# Nanobody edits against a Kalanchoe fedtschenkoi helical-domain protein

The target was a bifunctional inhibitor/plant lipid transfer protein/seed storage helical domain-containing protein from Kalanchoe fedtschenkoi.

Target sequence: MATQVVTLTLISCVLISIQTQEVAAQCEGQLGEVVNNCLPYINFEANPIDVPSEDCCEAFGSLDVTCACNYLTKYPKSYGNVSRKNFVYAAVDCDRAPRHGNLCGIKY

Starting nanobody (VHH), numbered sequentially along the chain: QVQLQESGGGLVQAGGSLRLSCAASGNIDSIGRVGWYRQAPGKEREFVAGISGDDTLYADSVKGRFTISRDNAKNTVYLQMNSLKPEDTAVYYCAARQLGEYIIYWGQGTQVTVSS

This is the structural model for those sequences.
């Protein structure tokens, strides 16, 4: 009886850890590809009228933008050179967000 | 169709000031993202200043001398140019792009000439 309760508790903790890590890995990897391909358009010194490249918009195509916004907000120093405003503008330019809305705390 | 018209160019002595305007007309909600560029004879067109939302950006060569601003009610962007130098002589162009659009609209340019 005591052994069975301990075993079930340990399995639950392990499953929770695995699920949390897998969700973070999915979003983080795709966000890394967007940053690698889009940095000229999403950094704080990006030229306001430059159109994102095909490679940048392709990287956005697989991105969960909501997940990326949550990550950028929670861990701003992980991508300290990324402007959230310019990230949202690039997502809209690449047709991955509506042309009007509120995303990443940016109203547009 | 969006049309951009620059104005305010001219001849000015070194140390003088000019204010350029970029007025947008046609099918546009607002001027959201605007850049000023310039091209001197025999040189490539270069970025001067830009505005996007409330954020501004300046080329190093004009920081502290030029100021970009926007009047949304008039769909107009301004470039205030102070302490002008002969090296600022160029045709100045404004360019605009609406959010979510790929087309860049260019004005026809306005000549700025700074004499010694």
């Amino acid at each position: 009886m005591a052994t069975q309760v301990v075993t079930l508790t340990l399995i639950s903790c392990v499953l929770i850890s695995i699920q949390t890590q897998e969700v973070a890995a999915q979003c983080e990897g795709q966000l890394g590809e967007v940053v690698n391909n889009c940095l000229p358009y999403i950094n704080f010194e990006a030229n306001p009228i430059d159109v994102p490249s095909e490679d940048c918009c392709e990287a956005f195509g697989s991105l969960d933008v909501t997940c990326a916004c949550n990550y950028l907000t929670k861990y701003p120093k992980s991508y300290g050179n990324v402007s959230r405003k310019n990230f949202v503008y690039a997502a809209v330019d690449c047709d991955r967000a509506p042309r009007h809305g509120n995303l990443c705390g940016i109203k547009y | 169709q969006v049309q951009l018209q620059e104005s305010g160019g001219g001849l000015v002595q070194a140390g003088g000031s000019l204010r350029l305007s970029c007025a947008a007309s046609g099918n546009i909600d607002s001027i959201g993202r605007v850049g000023w560029y310039r091209q001197a004879p025999g040189k490539e067109r270069e970025f001067v200043a830009g505005i996007s939302g409330d954020d501004t950006l300046y080329a190093d060569s004009v920081k502290g001398r030029f100021t970009i601003s926007r009047d949304n009610a008039k769909n107009t962007v301004y470039l205030q140019m102070n302490s002008l130098k002969p090296e600022d002589t160029a045709v100045y162009y404004c360019a605009a792009r609406q959010l979510g659009e790929y087309i860049i609209y260019w004005g026809q340019g306005t000549q700025v000439t700074v004499s010694s």

All structures and effects on binding described here were computational predictions, not measurements.

## 1. D55L/Y102V

In the starting binder, CDR2 Asp55 formed a salt bridge with target Lys85, while CDR3 Tyr102 lay against target Val51 and hydrogen-bonded to the Asp93 backbone. Together, the edits lowered predicted affinity. Leu55 and Val102 still touched target Lys85 and Val51, but both polar interactions disappeared, as did the hydrogen bond from binder Ser52 to Lys85. Leaving that lysine without polar partners may have been costly.

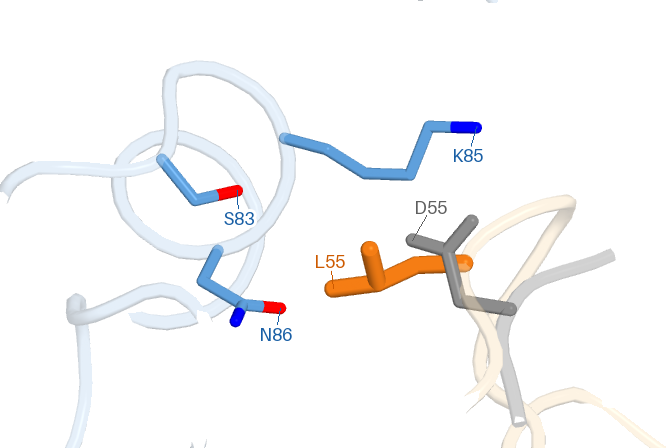
D55L is shown near target Ser83, Lys85 and Asn86, with the old side chain gray, the new one orange and target residues blue. Only one of the repeated predictions is pictured each time, with dashes for its possible hydrogen bonds; the description keeps to bonds found in a majority of the models.

## 2. S52Y/A95W

Binder Ser52 in CDR2 hydrogen-bonded to target Lys85, and Ala95 at the base of CDR3 grazed target Ile49. With S52Y/A95W in the binder, predicted affinity fell sharply. No reliable binding arrangement emerged. Either aromatic ring could have crowded a space previously occupied by a small side chain.

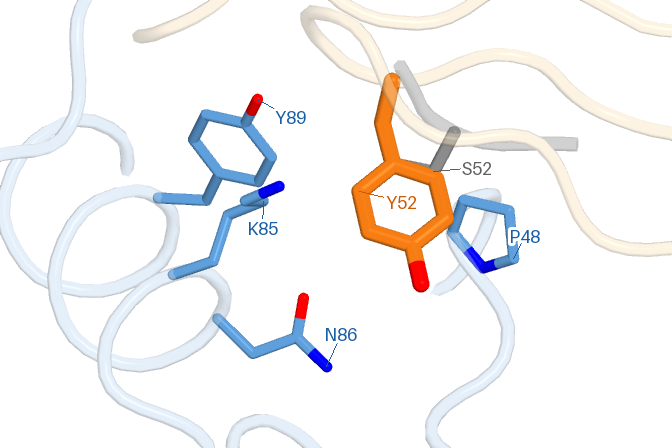
S52Y is shown with target Pro48, Lys85, Asn86 and Tyr89.

## 3. S52D/R97W

This candidate changed binder Ser52 together with CDR3 Arg97, which hydrogen-bonded to the target backbone at Ile49 and Asp50, touched Ile49 and Val51, and formed a salt bridge with Asp93. Predicted binding deteriorated greatly, and the complex could not be modelled with confidence. Tryptophan lacks arginine's charge and most of its hydrogen-bond donors, a plausible cause, although Asp52 may also have contributed.

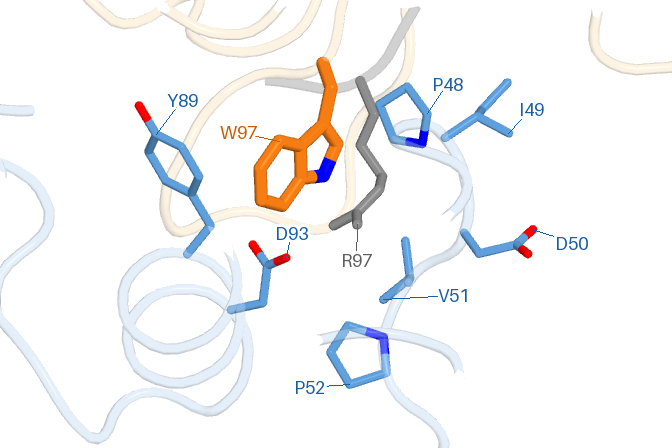
R97W is shown with target Pro48 through Pro52, Tyr89 and Asp93.

## 4. G35P/G53S

Binder Gly35 in CDR1 made marginal contact with target Ile49, and Gly53 in CDR2 had no consistent target partner. The predicted effect of these edits was a large loss of affinity. The binder's placement became uncertain. The original contacts did not explain this, but replacing flexible glycines, especially with proline, may have distorted the binder's backbone.

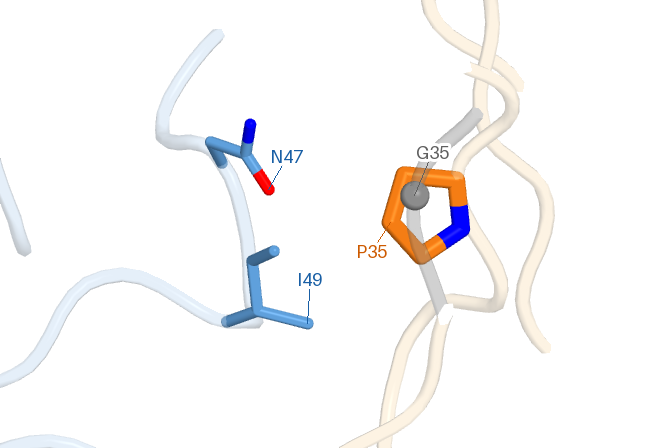
G35P is shown beside target Asn47 and Ile49.

## 5. I51V/I104P

Binder Ile51 in CDR2 only brushed target Pro48, while Ile104 in CDR3 rested against target Val51. Once both edits were introduced, predicted affinity fell. Binder Val51 remained peripheral, and Pro104 touched target Ile49 instead. Binder Phe47 lost its contact with target Asn47, and Ser52 and Asp55 each lost an interaction with target Lys85. These scattered losses suggested a shift in how the binder sat, perhaps caused by the proline.

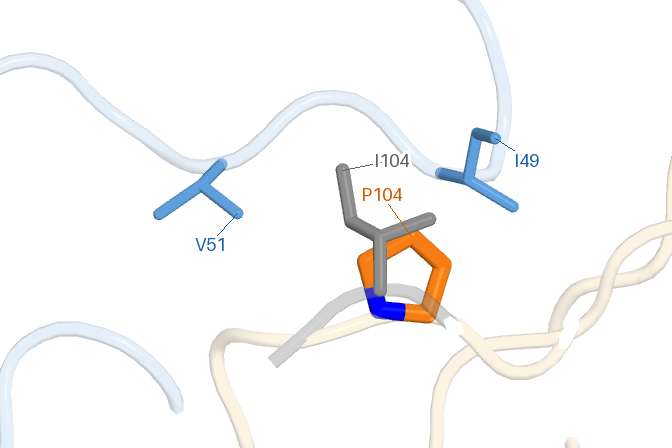
I104P is shown with target Ile49 and Val51.

## 6. R97F

This candidate altered only binder Arg97, which linked the target's Ile49–Val51 loop to Asp93. Modelled binding after R97F deteriorated severely, and no dependable complex was obtained. Phenylalanine can cover nonpolar side chains, but it can neither donate side-chain hydrogen bonds to backbone carbonyls nor pair with aspartate. The isolated edit therefore suggested that this site depended on arginine's polar chemistry.

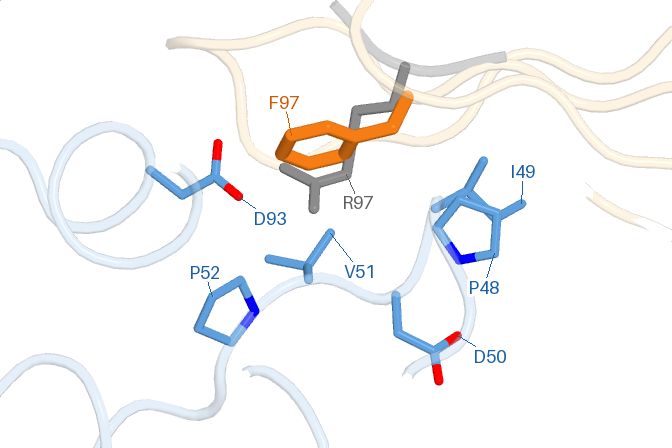
The R97F variant is laid onto the earlier design's pose, with target Pro48 through Pro52 and Asp93.

## 7. L99E/G100Q

In the binder's CDR3, Leu99 nestled against target Tyr89, Val92 and Tyr108, and the Gly100 backbone hydrogen-bonded to target Asp93 and Arg99. These edits greatly lowered predicted affinity. Glu99 touched target Val92 and Arg99 but neither tyrosine. Gln100 kept the bond to target Asp93, lost that to Arg99, and added bonds to Asp95 and the Val92 and Ala97 backbones. The new bonds apparently could not offset placing a charge on a hydrophobic patch or giving up glycine's flexibility.

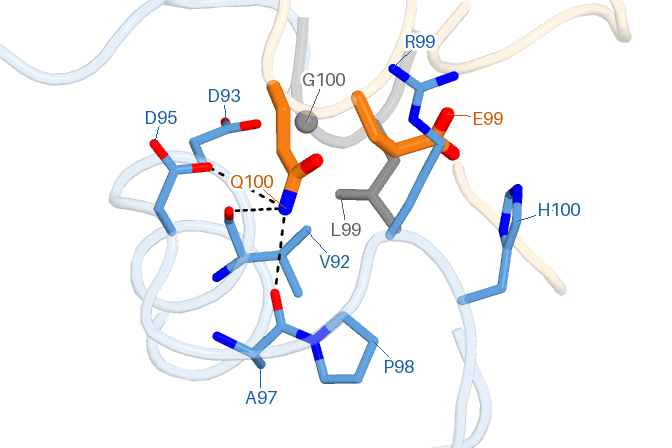
L99E and G100Q are shown with target Val92, Asp93, Asp95 and Ala97 through His100.

## 8. V34R

Binder Val34 in CDR1 lay at the fringe of target Pro48 and Ile49. With V34R in the binder, predicted affinity rose, and this candidate became the best design so far. Arg34 itself remained marginal. Elsewhere, binder Ile31 replaced Arg33 against target Tyr89, while Ser52 reached target Pro48 and now bonded to Lys85 through its backbone. Binder Asp55 lost its close packing with that lysine. The benefit was probably indirect, and the contacts did not clearly explain it.

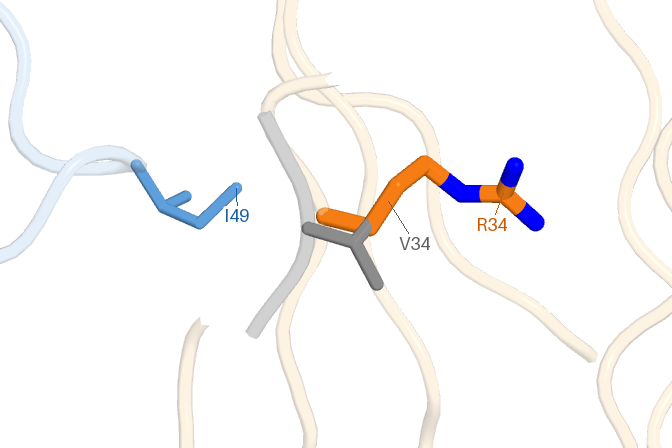
V34R is shown with target Ile49.

## 9. S52A/Y102T

In the V34R design, binder Ser52 touched target Pro48 and bonded to Lys85, while Tyr102 contacted target Val51 and the Asp93 backbone. Predicted binding improved after S52A/Y102T, and both edits were carried forward. Ala52 and Thr102 kept the contacts with target Pro48 and Val51 but not the hydrogen bonds. Binder Arg33 and Arg97 both gained bonds to the target Pro48 backbone, and Arg33 took Tyr89 back from Ile31 while losing its salt bridge to Asp93. The smaller side chains may have let the target loop settle closer.

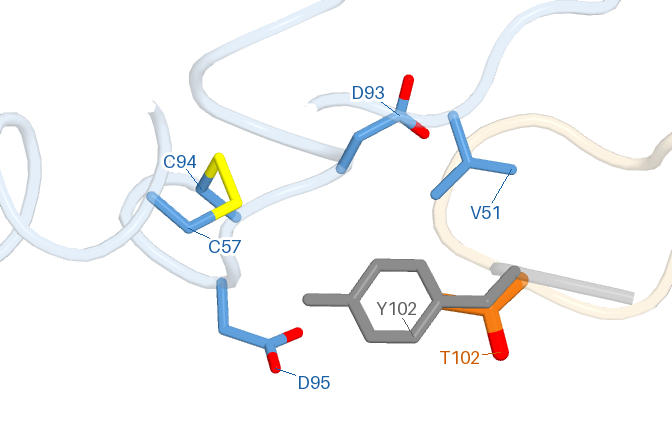
Y102T is shown with target Val51, Cys57, Asp93, Cys94 and Asp95.

## 10. R97Y/G100R

Binder Arg97 now bonded to the target backbone from Pro48 to Asp50 as well as pairing with Asp93, and Gly100 bonded to target Asp93 and Arg99. The computed effect of the two edits was much lower affinity. No convincing binding mode was found. An arginine at binder position 100 evidently did not make up for the one removed, and it may have been repelled by target Arg99.

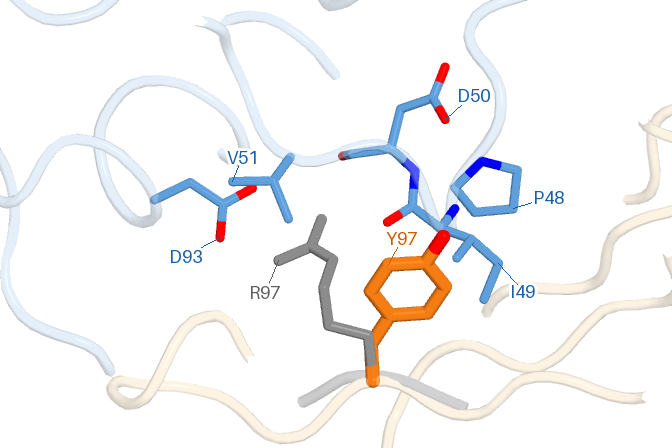
The R97Y variant is laid onto the earlier design's pose, with target Pro48 through Val51 and Asp93.

## 11. G100S/T102A

Binder Gly100 supplied backbone hydrogen bonds to target Asp93 and Arg99, and Thr102 leaned on target Val51. With these edits in place, predicted affinity dropped steeply. The model could not position the binder reliably. Even serine may have disfavored a CDR3 conformation available to glycine, while alanine offered less surface to cover target Val51. The two effects could not be separated.

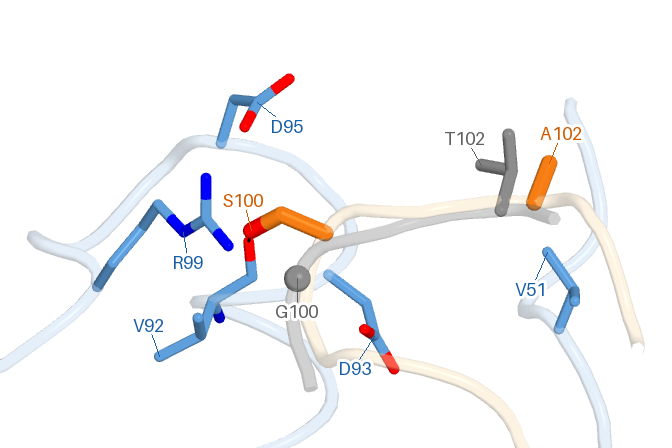
G100S and T102A are shown with target Val51, Val92, Asp93, Asp95 and Arg99.

## 12. G50Y/L99V

Binder Gly50 in CDR2 skimmed target Pro48, and Leu99 sat against target Tyr89 and Val92. Predicted binding after G50Y/L99V deteriorated markedly. Tyr50 made fuller contact with target Pro48, but binder Tyr37 and Ala95 lost Ile49. Val99 kept target Val92, lost Tyr89 and took over Gly100's backbone bond to target Arg99, which also gained a salt bridge with binder Asp29. The new ring may have displaced the target loop, and valine was probably too short to span the hydrophobic patch.

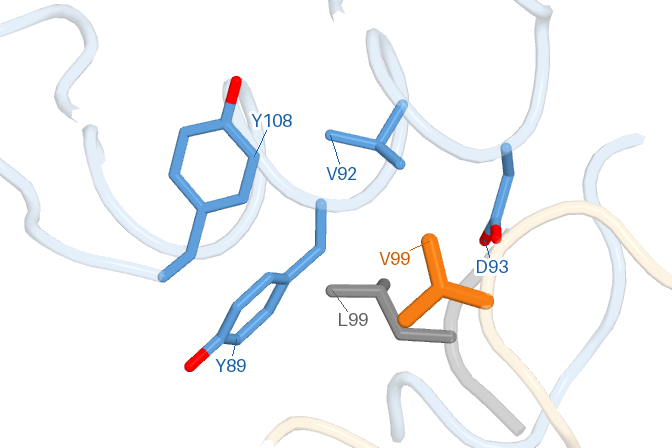
L99V is shown with target Tyr89, Val92, Asp93 and Tyr108.

## 13. I31N/D54G

Neither binder Ile31 in CDR1 nor Asp54 in CDR2 had a persistent target contact in the best design so far. These edits raised predicted affinity, and both were retained. Asn31 hydrogen-bonded to target His100 and the Arg99 backbone, and nearby binder Asp29 also engaged His100. Binder Arg33 gained contact with target Ile49 as Ala95 lost it, while Gly54 stayed unengaged. An amide suited to this polar target loop was the likelier cause, although neither edit was tested alone.

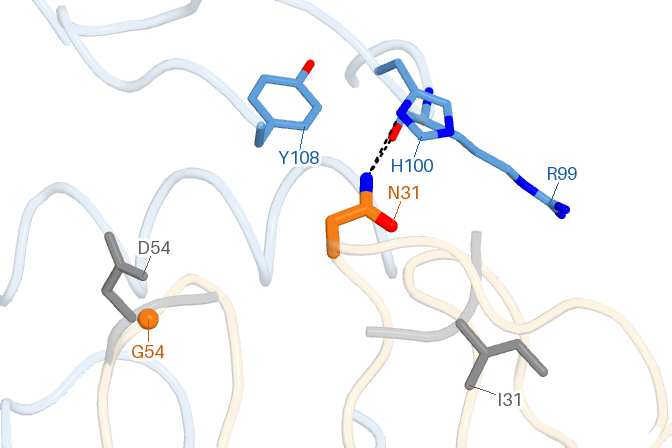
I31N and D54G are shown with target Arg99, His100 and Tyr108, with the old binder laid onto the new pose.

## 14. A52K

Binder Ala52 presented its methyl group to target Pro48. When lysine replaced it, predicted affinity fell substantially. Lys52 touched target Pro48 and Tyr89, and binder Phe47 also reached Pro48, but Arg33 and Arg97 lost their hydrogen bonds to that proline's backbone. The long side chain probably pushed the loop out of register, and its charge may have been unfavorable near target Lys85.

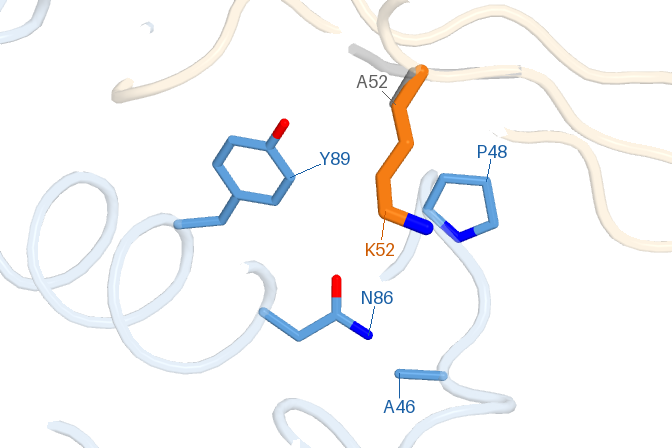
A52K is shown with target Ala46, Pro48, Asn86 and Tyr89.

## 15. R34S/R97H

Binder Arg34 lightly touched target Ile49, while Arg97 held the target's Pro48–Asp50 backbone and Asp93. Modelled binding after R34S/R97H deteriorated sharply. Ser34 stayed peripheral. His97 touched target Ile49 and Val51 but bonded only to the Ile49 backbone, leaving binder Arg33 to pair with Asp93. Binder Asn31 also lost its bonds to target Arg99 and His100. Histidine was probably too short and too weakly charged to replace arginine, though losing Arg34 may have added to the decline.

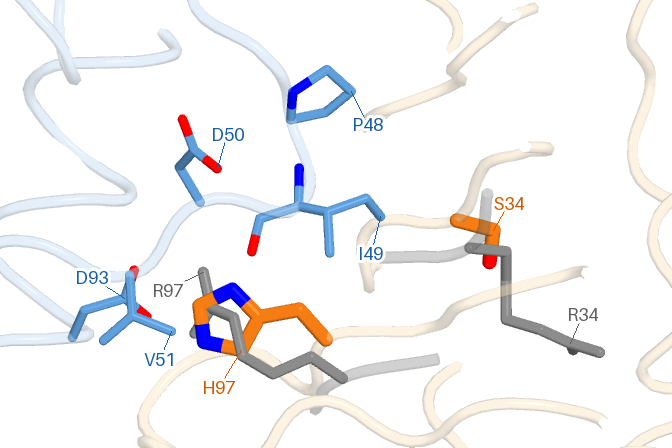
R97H and R34S are shown with target Pro48 through Val51 and Asp93.

## 16. I51D

Binder Ile51 had only a glancing contact with target Pro48. The edit left predicted affinity about the same and was not carried forward. Asp51 was equally peripheral, and the backbone bond from binder Gly53 to target Lys85 was lost. The side chain at this position apparently contributed little to the interface.

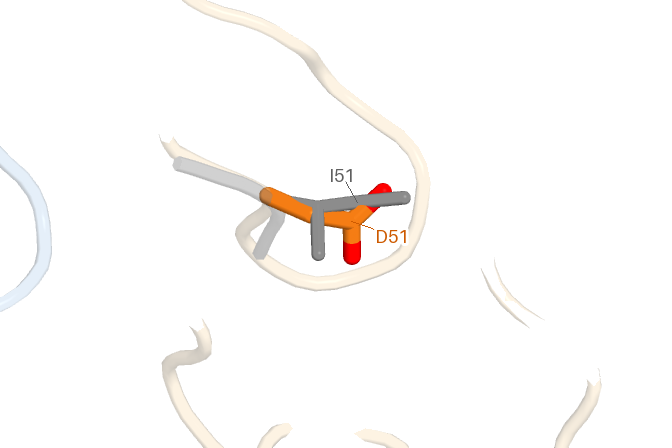
I51D is shown with no target residue close enough to be drawn.

## Final design and target preferences

The best design overall was candidate 13, carrying I31N/V34R/S52A/D54G/Y102T. Its predicted binding was far better than that of the starting nanobody, and its interface was modelled with confidence.

Final sequence: QVQLQESGGGLVQAGGSLRLSCAASGNIDSNGRRGWYRQAPGKEREFVAGIAGGDTLYADSVKGRFTISRDNAKNTVYLQMNSLKPEDTAVYYCAARQLGETIIYWGQGTQVTVSS

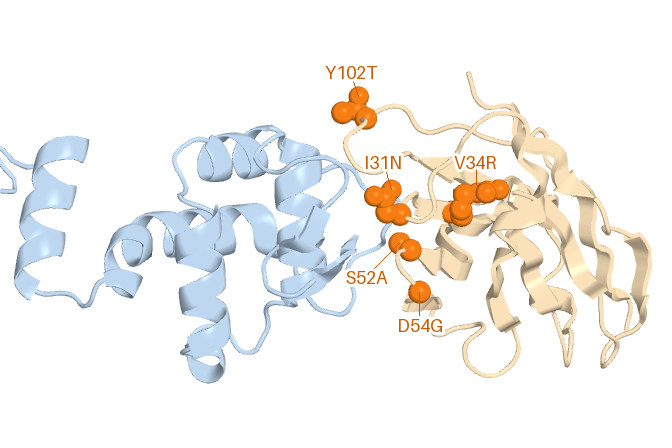
The final complex is shown with the target pale blue, the binder pale orange and side chains that differ from the start as orange spheres.

The predictions most clearly favored arginine at binder position 97, bridging the target's Pro48–Asp50 backbone and Asp93. Every candidate with a ring there fared far worse. Binder Arg33, Tyr37, Phe47, Leu57, Thr102 and Ile104 lined the same target loop from Glu45 to Val51, with a small residue, alanine, favored at position 52.

Elsewhere, the predictions favored binder Leu99 on the hydrophobic patch of target Tyr89 and Val92, and Gly100 for backbone bonds to Asp93 and Arg99. They also supported acidic binder residues opposite the target's positive charges, Asp55 at Lys85 and Glu101 at Arg99, and short polar side chains, Asp29 and Asn31, at target His100. Arg34 appeared to help indirectly.

The predictions disfavored bulk at binder positions 50, 52 and 95, proline at 35 or 104, a shorter or charged residue at 99, and replacement of Gly100. Apart from R97F and A52K, the unfavorable edits were made in pairs, so their individual effects remained uncertain.